# Editing a minibinder against a Streptomyces thioredoxin family protein

The target was a thioredoxin family protein from Streptomyces.

Target sequence: MIQVTSSEQYGELLNAEPKVIAMFTAGWCAPAKAITPEFESLSTQYETVAFLSIDIDTNEEVAGQYGASVLPMFIALREGQKVGTLKGADREGLRRMVRVFAAS

Starting minibinder sequence: SIEIIVRIYEYKGYVIRVELELTEDEGELSFIVTYFVAREEEADPEKVPLVFGVQGGPISKEFWKNEDFIEEKINEALESAKEEVDELLQ

Folding the sequences together gives this model.
């Protein structure tokens, strides 16, 4: 997975990658940290999807665009357009989201 | 063990499919609800959704297979899907 460090990098990734899943996270959010290994594992299994990790404390502009009010939050984007949403640290929900999105 | 409940809705020329899955695994009780939005003519909204959403989490024993809890989660997903449809129409 790719750790996003700026809104400029985020924009470049959305332009370059047809399918993106973005995980919104924070260092103080234990559920988000606990599910991160699962997100990384899925990123190696689904190579047609770009997996982004976005820390809301260092990427406030990007986080503000999607209303990241519940952490972790996962957004599926096809050609830069939000098409899927998962809120909360649910491993089975995350696997469900990735399967649905990768097949679409 | 797994139980799956499916609901199909029509809303403003779109089809909304809501799937609720209840899982018991090694004493852990959980749910996953997924909504899929597609145009009304789409035969398989879950395979090629215009938009979708996923929500899940643990269930306390008191809510396990409770009809009010199940309907609440289905209705929350349906309302989210209707909001997505309204956004598509703007």

All structures and outcomes here were predicted by computation, and none was tested in an experiment.

## 1. Glu42→Asp

Against the target, the Glu42→Asp candidate was predicted to perform on a par with the reference, meaning the best design so far, here the starting sequence. Binder position 42 lay in a loop, and neither acid made a lasting contact with the target. Shortening the side chain while keeping its charge apparently mattered little, and Glu42 stayed.

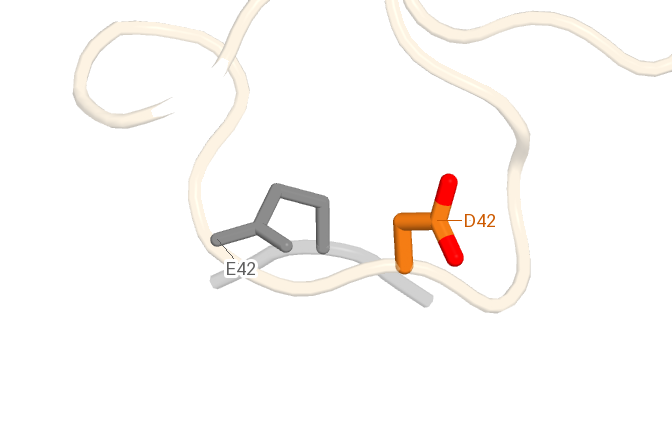
Glu42→Asp, with the old side chain gray and the new one orange; target residues, blue in other close-ups, are too distant to be drawn. These views use one predicted model apiece and draw its polar contacts as dashes; the discussion ignores those that don't recur across predictions.

## 2. Pro49→His

When Pro49→His was introduced, the predicted verdict for binding was improvement. Proline in this binder loop had only grazed target Arg78 and Ser104, and histidine made similarly faint contact with target Val100 and Ser104. These contacts hardly explained the gain, although removing proline's backbone constraint may have let the loop settle more favorably. This candidate became the reference.

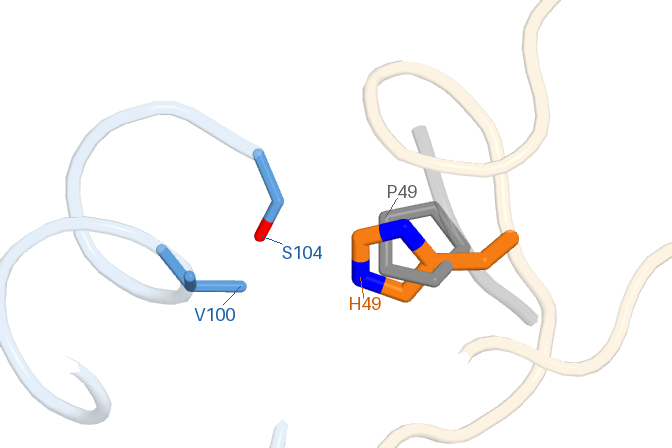
Pro49→His beside target Val100 and Ser104.

## 3. Glu62→Ser

With Glu62→Ser included, the binder was expected to underperform the reference. The edit removed a negative charge from a binder loop, but neither glutamate nor serine engaged the target steadily, so direct contacts offered no explanation. Glu62 was retained.

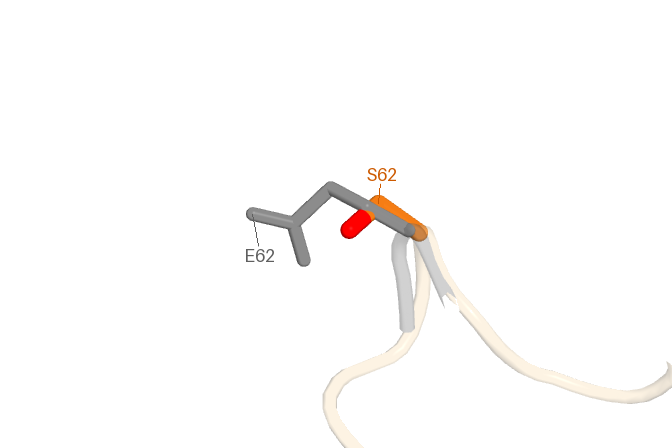
Glu62→Ser, with no target residue near enough to be drawn.

## 4. Val51→Ala

The Val51→Ala candidate bound the target worse than the reference in the model. Valine, on the binder's fourth strand, had rested against target Val83, which alanine scarcely reached. Losing two methyl groups probably cost useful hydrophobic contact, and a salt bridge that appeared between binder Glu46 and target Arg96 did not make up the difference. Val51 stayed.

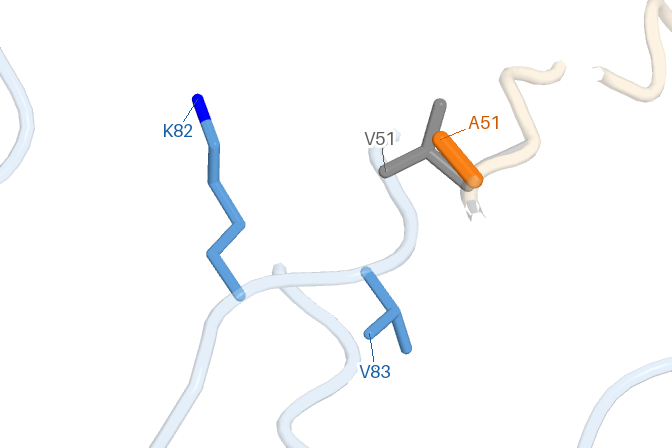
Val51→Ala beside target Lys82 and Val83.

## 5. His49→Tyr

The His49→Tyr form performed about as well as the reference in the prediction. Where histidine had only brushed target Val100 and Ser104, tyrosine lay against both, hydrogen bonding to Ser104 and to the backbone of Val100. A richer set of contacts from this loop therefore did not guarantee a better design, and His49 was kept.

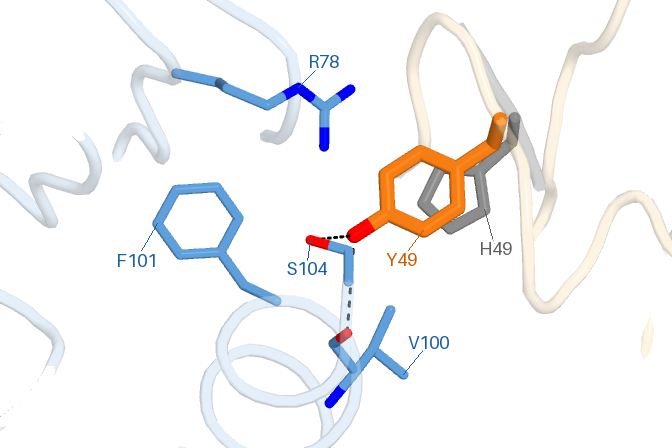
His49→Tyr with target Arg78, Val100, Phe101 and Ser104.

## 6. Thr34→Glu

For Thr34→Glu, the computed verdict was a severe impairment of binding. Threonine, on the binder's third strand, had hydrogen bonded to target Arg96. Glutamate pressed against that arginine and formed a salt bridge with it, while another bridge appeared between binder Glu84 and target Lys82. Attractive as these pairs looked, the site may have been too confined for a longer, charged side chain that is costly to strip of water. Thr34 remained.

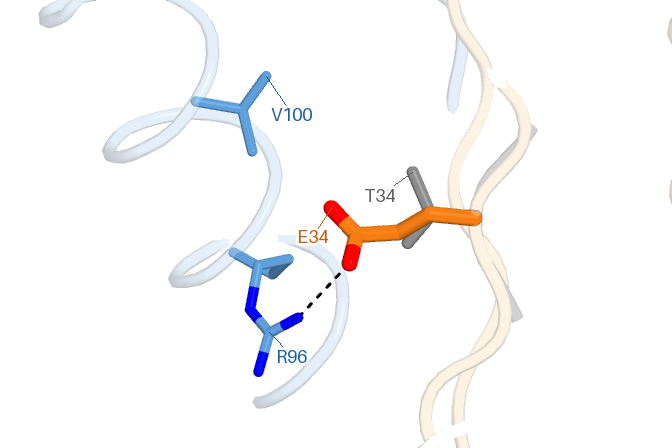
Thr34→Glu beside target Arg96 and Val100.

## 7. Glu19→Tyr

Carrying Glu19→Tyr, the binder was predicted to fall behind the reference. Glutamate on the second strand had formed a salt bridge with target Arg96, whereas tyrosine found no stable partner on the target. Binder Glu46 gained a bridge to target Arg99, but the lost charge pairing at Arg96 seemed to matter more. The edit was dropped.

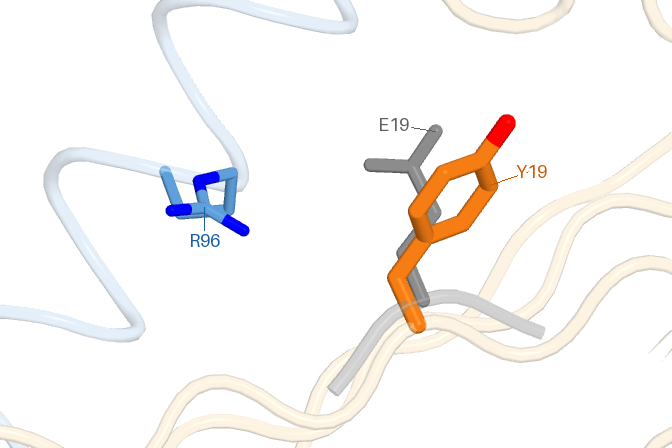
Glu19→Tyr beside target Arg96.

## 8. Gln55→Glu

As for the Gln55→Glu candidate, it bound the target better in the model. Glutamine on the fourth strand had only skimmed target Leu86. Glutamate lay against target Lys87, and neighboring binder Val54 gained a backbone hydrogen bond with that lysine, extending the pairing between binder and target strands. The negative charge plausibly suited the lysine, although no salt bridge was seen. Glu55 joined His49 in the reference.

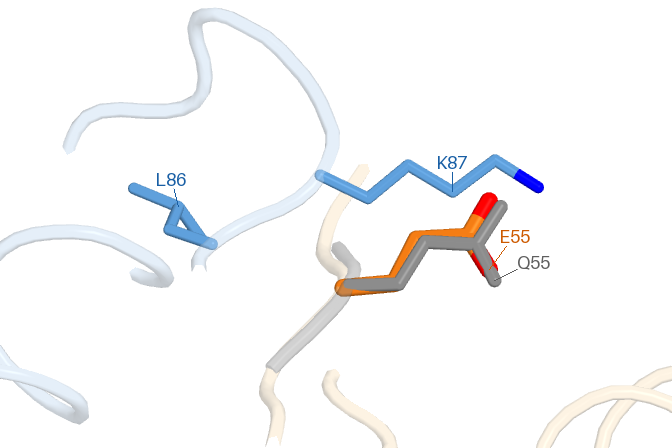
Gln55→Glu with target Leu86 and Lys87.

## 9. Gly57→Asp

Against the target, the Gly57→Asp form was predicted to perform far worse than the reference. Glycine on the fourth strand had sat just within reach of target Asp90. The candidate could not be placed reliably on the target, so its contacts were unknown. Repulsion between the aspartates, crowding or the loss of glycine's backbone freedom could each have contributed. Gly57 stayed.

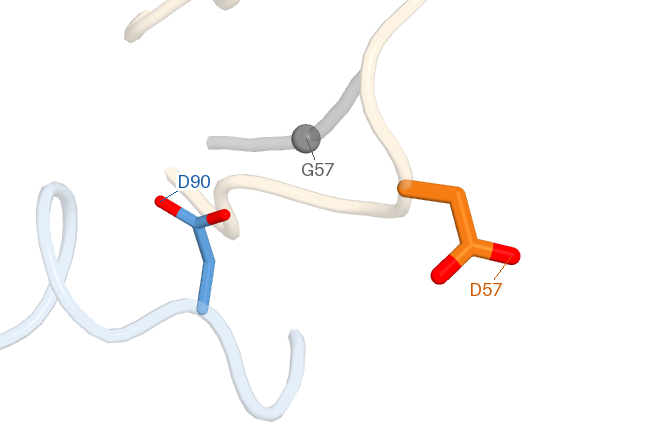
Gly57→Asp laid onto the earlier design's pose, beside target Asp90.

## 10. Ile32→Leu

Introducing Ile32→Leu brought a large impairment in predicted binding. Isoleucine on the third strand had leaned against Glu92 and Arg96 of the target helix, and leucine kept only the Arg96 contact. The two side chains are isomers, so shape was the likely issue: isoleucine branches nearer the backbone, which favors strands and may have fitted this helix surface better. Ile32 was retained.

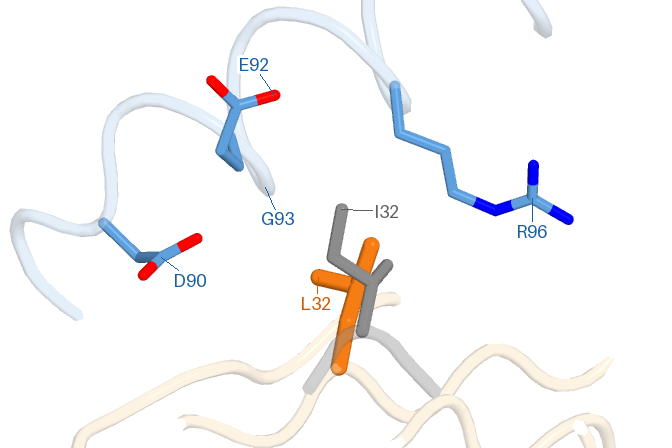
Ile32→Leu with target Asp90, Glu92, Gly93 and Arg96.

## 11. Glu55→Trp

With Glu55→Trp in place, the binder was expected to trail the reference by a wide margin. Glutamate's close contact with target Lys87 gave way to glancing contacts with target Leu86, Lys87 and Asp90, and binder Val54 lost its backbone hydrogen bond to Lys87. The bulky ring apparently disturbed the strand pairing without finding a pocket of its own. Glu55 stayed.

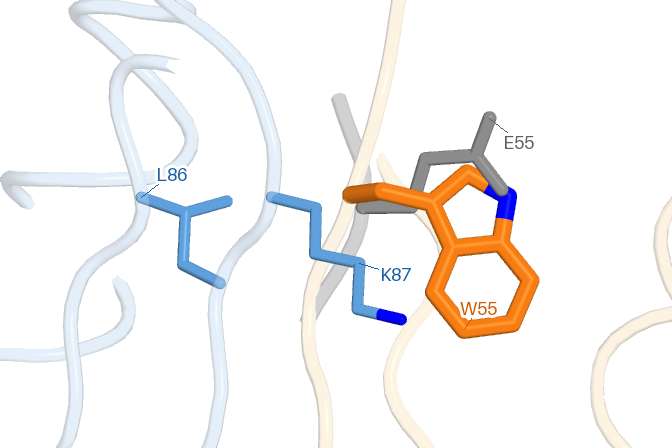
Glu55→Trp beside target Leu86 and Lys87.

## 12. Lys47→Glu

The prediction for the Lys47→Glu candidate was that it bound the target better. Lysine in this binder loop had made only fleeting contact with target Ser104, while glutamate settled against target Ala103 at the end of the helix. Reversing the charge may have helped the loop approach a helix bearing Arg96 and Arg99, though Glu47 itself formed no salt bridge. The edit was carried into the reference.

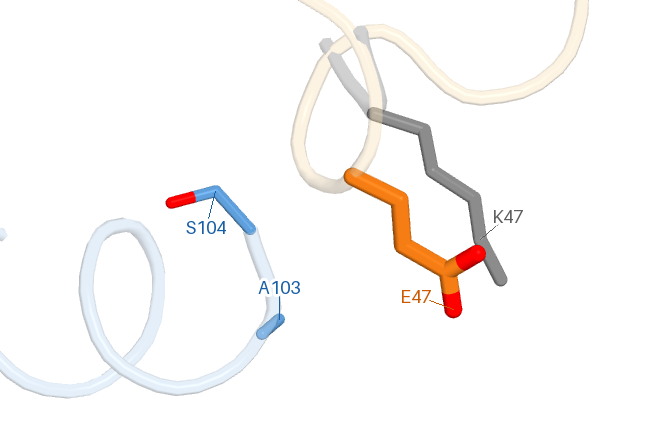
Lys47→Glu with target Ala103 and Ser104.

## 13. Phe52→Ser

The Phe52→Ser form performed far worse than the reference in the model. From the fourth strand, phenylalanine had nestled among target Ala76, Val83, Gly84, Met97, Val100 and Phe101, while its backbone hydrogen bonded to target Val83 and Thr85. With serine, no trustworthy arrangement of the complex emerged. A small polar group presumably could not fill this hydrophobic pocket between strand and helix, and Phe52 was kept.

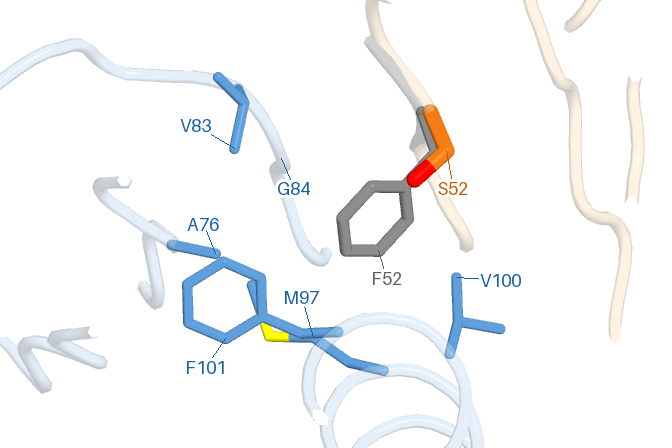
Phe52→Ser laid onto the earlier design's pose, among target Ala76, Val83, Gly84, Met97, Val100 and Phe101.

## 14. Ser60→Thr

Once Ser60→Thr was introduced, the computed verdict for binding was a steep decline. Serine in this binder loop had no persistent target contact, and the candidate's position on the target was uncertain. The contacts left the result unexplained, although threonine's extra methyl group might have altered the loop's shape. Ser60 remained.

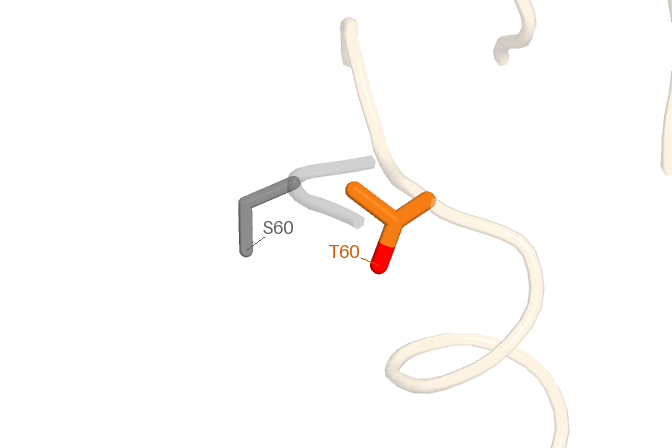
Ser60→Thr laid onto the earlier design's pose, with no target residue close enough to be drawn.

## 15. Val51→Lys

With Val51→Lys included, the binder was predicted to track the reference closely. Lysine preserved the contact with target Val83 and added a hydrogen bond to the backbone of target Lys82. Taken with the alanine result, this suggested that the position needed enough hydrocarbon to reach Val83, which lysine's long stem could supply. The reference kept Val51.

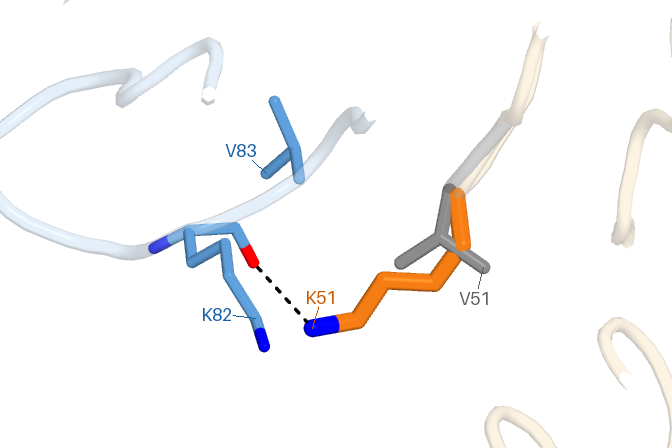
Val51→Lys beside target Lys82 and Val83.

## 16. His49→Pro

The His49→Pro candidate, which restored the starting residue, bound the target worse in the model. Faint contacts with target Val100 and Ser104 shifted back to Arg78 and Ser104. Binder Glu19 and Glu46 lost their salt bridges to target Arg96, binder Glu21 gained one, and binder Glu47 left target Ala103. Since histidine and tyrosine had fared alike, proline's effect on the surrounding loop seemed the likelier cause than any special histidine contact. His49 stayed.

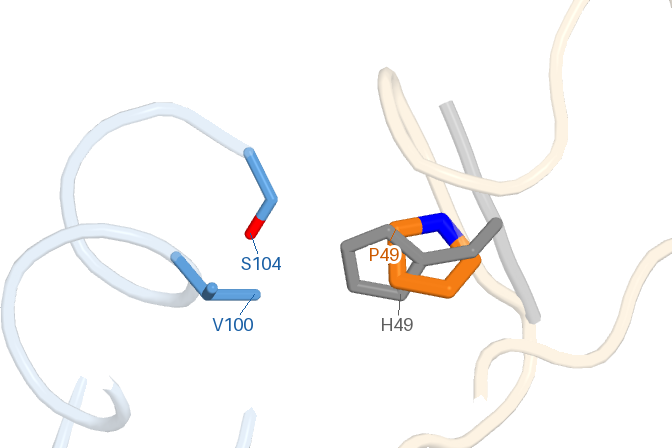
His49→Pro beside target Val100 and Ser104.

## 17. Asp44→Glu

Against the target, the Asp44→Glu form was computed to perform much worse than the reference. Aspartate in this binder loop had made no steady contact, and the candidate had no dependable bound arrangement. Nothing at the interface explained why an added methylene group should cost so much. Asp44 was retained.

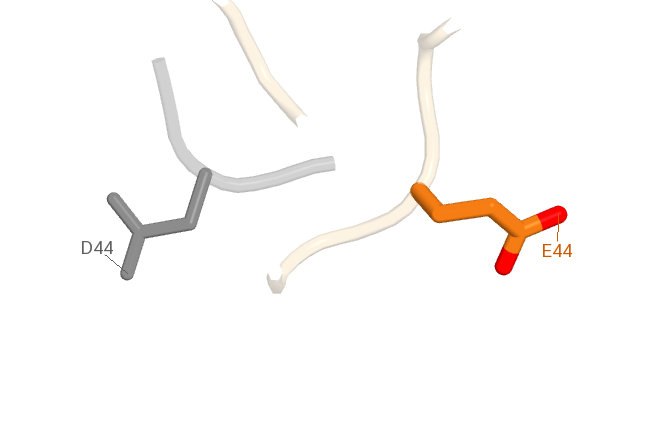
Asp44→Glu laid onto the earlier design's pose, with no target residue within drawing range.

## 18. Thr34→Trp

The predicted verdict on Thr34→Trp was a major impairment of binding. Threonine had hydrogen bonded to target Arg96, but the tryptophan candidate could not be positioned with confidence. Glutamate and tryptophan differ greatly in chemistry, yet both are larger than threonine, so limited room on this part of the third strand was a reasonable inference. Thr34 stayed.

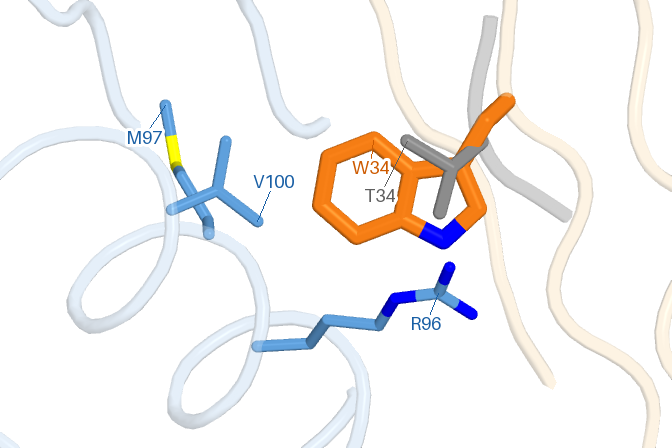
Thr34→Trp laid onto the earlier design's pose, with target Arg96, Met97 and Val100.

## 19. Glu55→Ile

As long as it carried Glu55→Ile, the binder was expected to underperform the reference. Isoleucine still lay against target Lys87, binder Gly56 gained a backbone hydrogen bond to that lysine, and binder Ile32 reached target Gly93. However, binder Asp25 came close to the like-charged target Glu92. That repulsion, or the loss of an acid beside Lys87, may have outweighed the additions. Glu55 was kept.

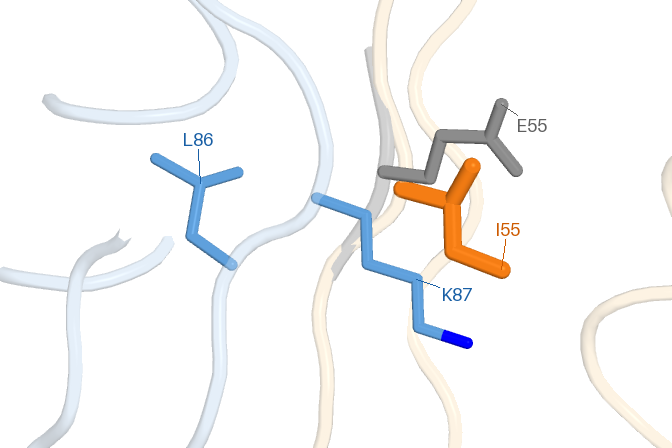
Glu55→Ile beside target Leu86 and Lys87.

## The final design and what the target wanted

The best design combined Pro49→His, Gln55→Glu and Lys47→Glu. It was predicted to bind far better than the starting design, and its interface was modelled with confidence.

Final sequence: SIEIIVRIYEYKGYVIRVELELTEDEGELSFIVTYFVAREEEADPEEVHLVFGVEGGPISKEFWKNEDFIEEKINEALESAKEEVDELLQ

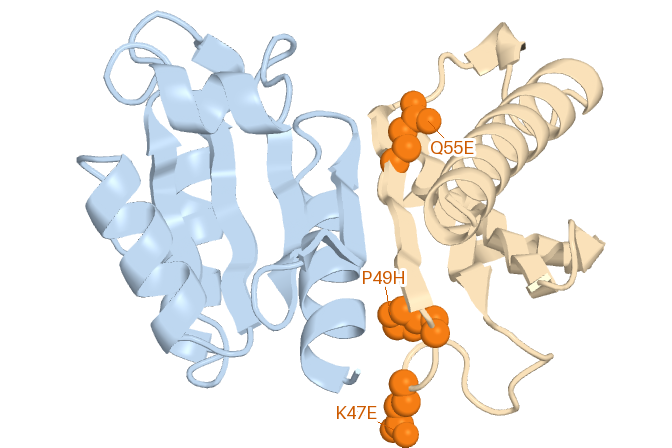
The whole final complex, with the target pale blue, the binder pale orange and the side chains that differ from the start as orange spheres.

The predictions favored a binder whose fourth strand paired, backbone to backbone, with target Val83, Thr85 and Lys87. On that strand, aromatic Phe52 filled the hydrophobic pocket, and Val54 lay against target Leu86, Gly93, Arg96 and Met97. Binder position 51 needed enough reach to meet target Val83, and glutamate did best at position 55, beside target Lys87.

Along the target helix, the favored design surrounded Arg96 with the binder's branched Ile32, small polar Thr34 and acidic Glu19 and Glu46, while binder Phe36 covered target Val100. In the nearby binder loop, the predictions preferred glutamate to lysine at 47, and histidine or tyrosine to proline at 49.

They disfavored small side chains at binder positions 51 and 52, larger ones at 34, leucine at 32, tryptophan or isoleucine at 55, aspartate at 57 and loss of the acid at 19. They also favored leaving binder Asp44, Ser60 and Glu62 alone, even though none of these loop residues steadily touched the target.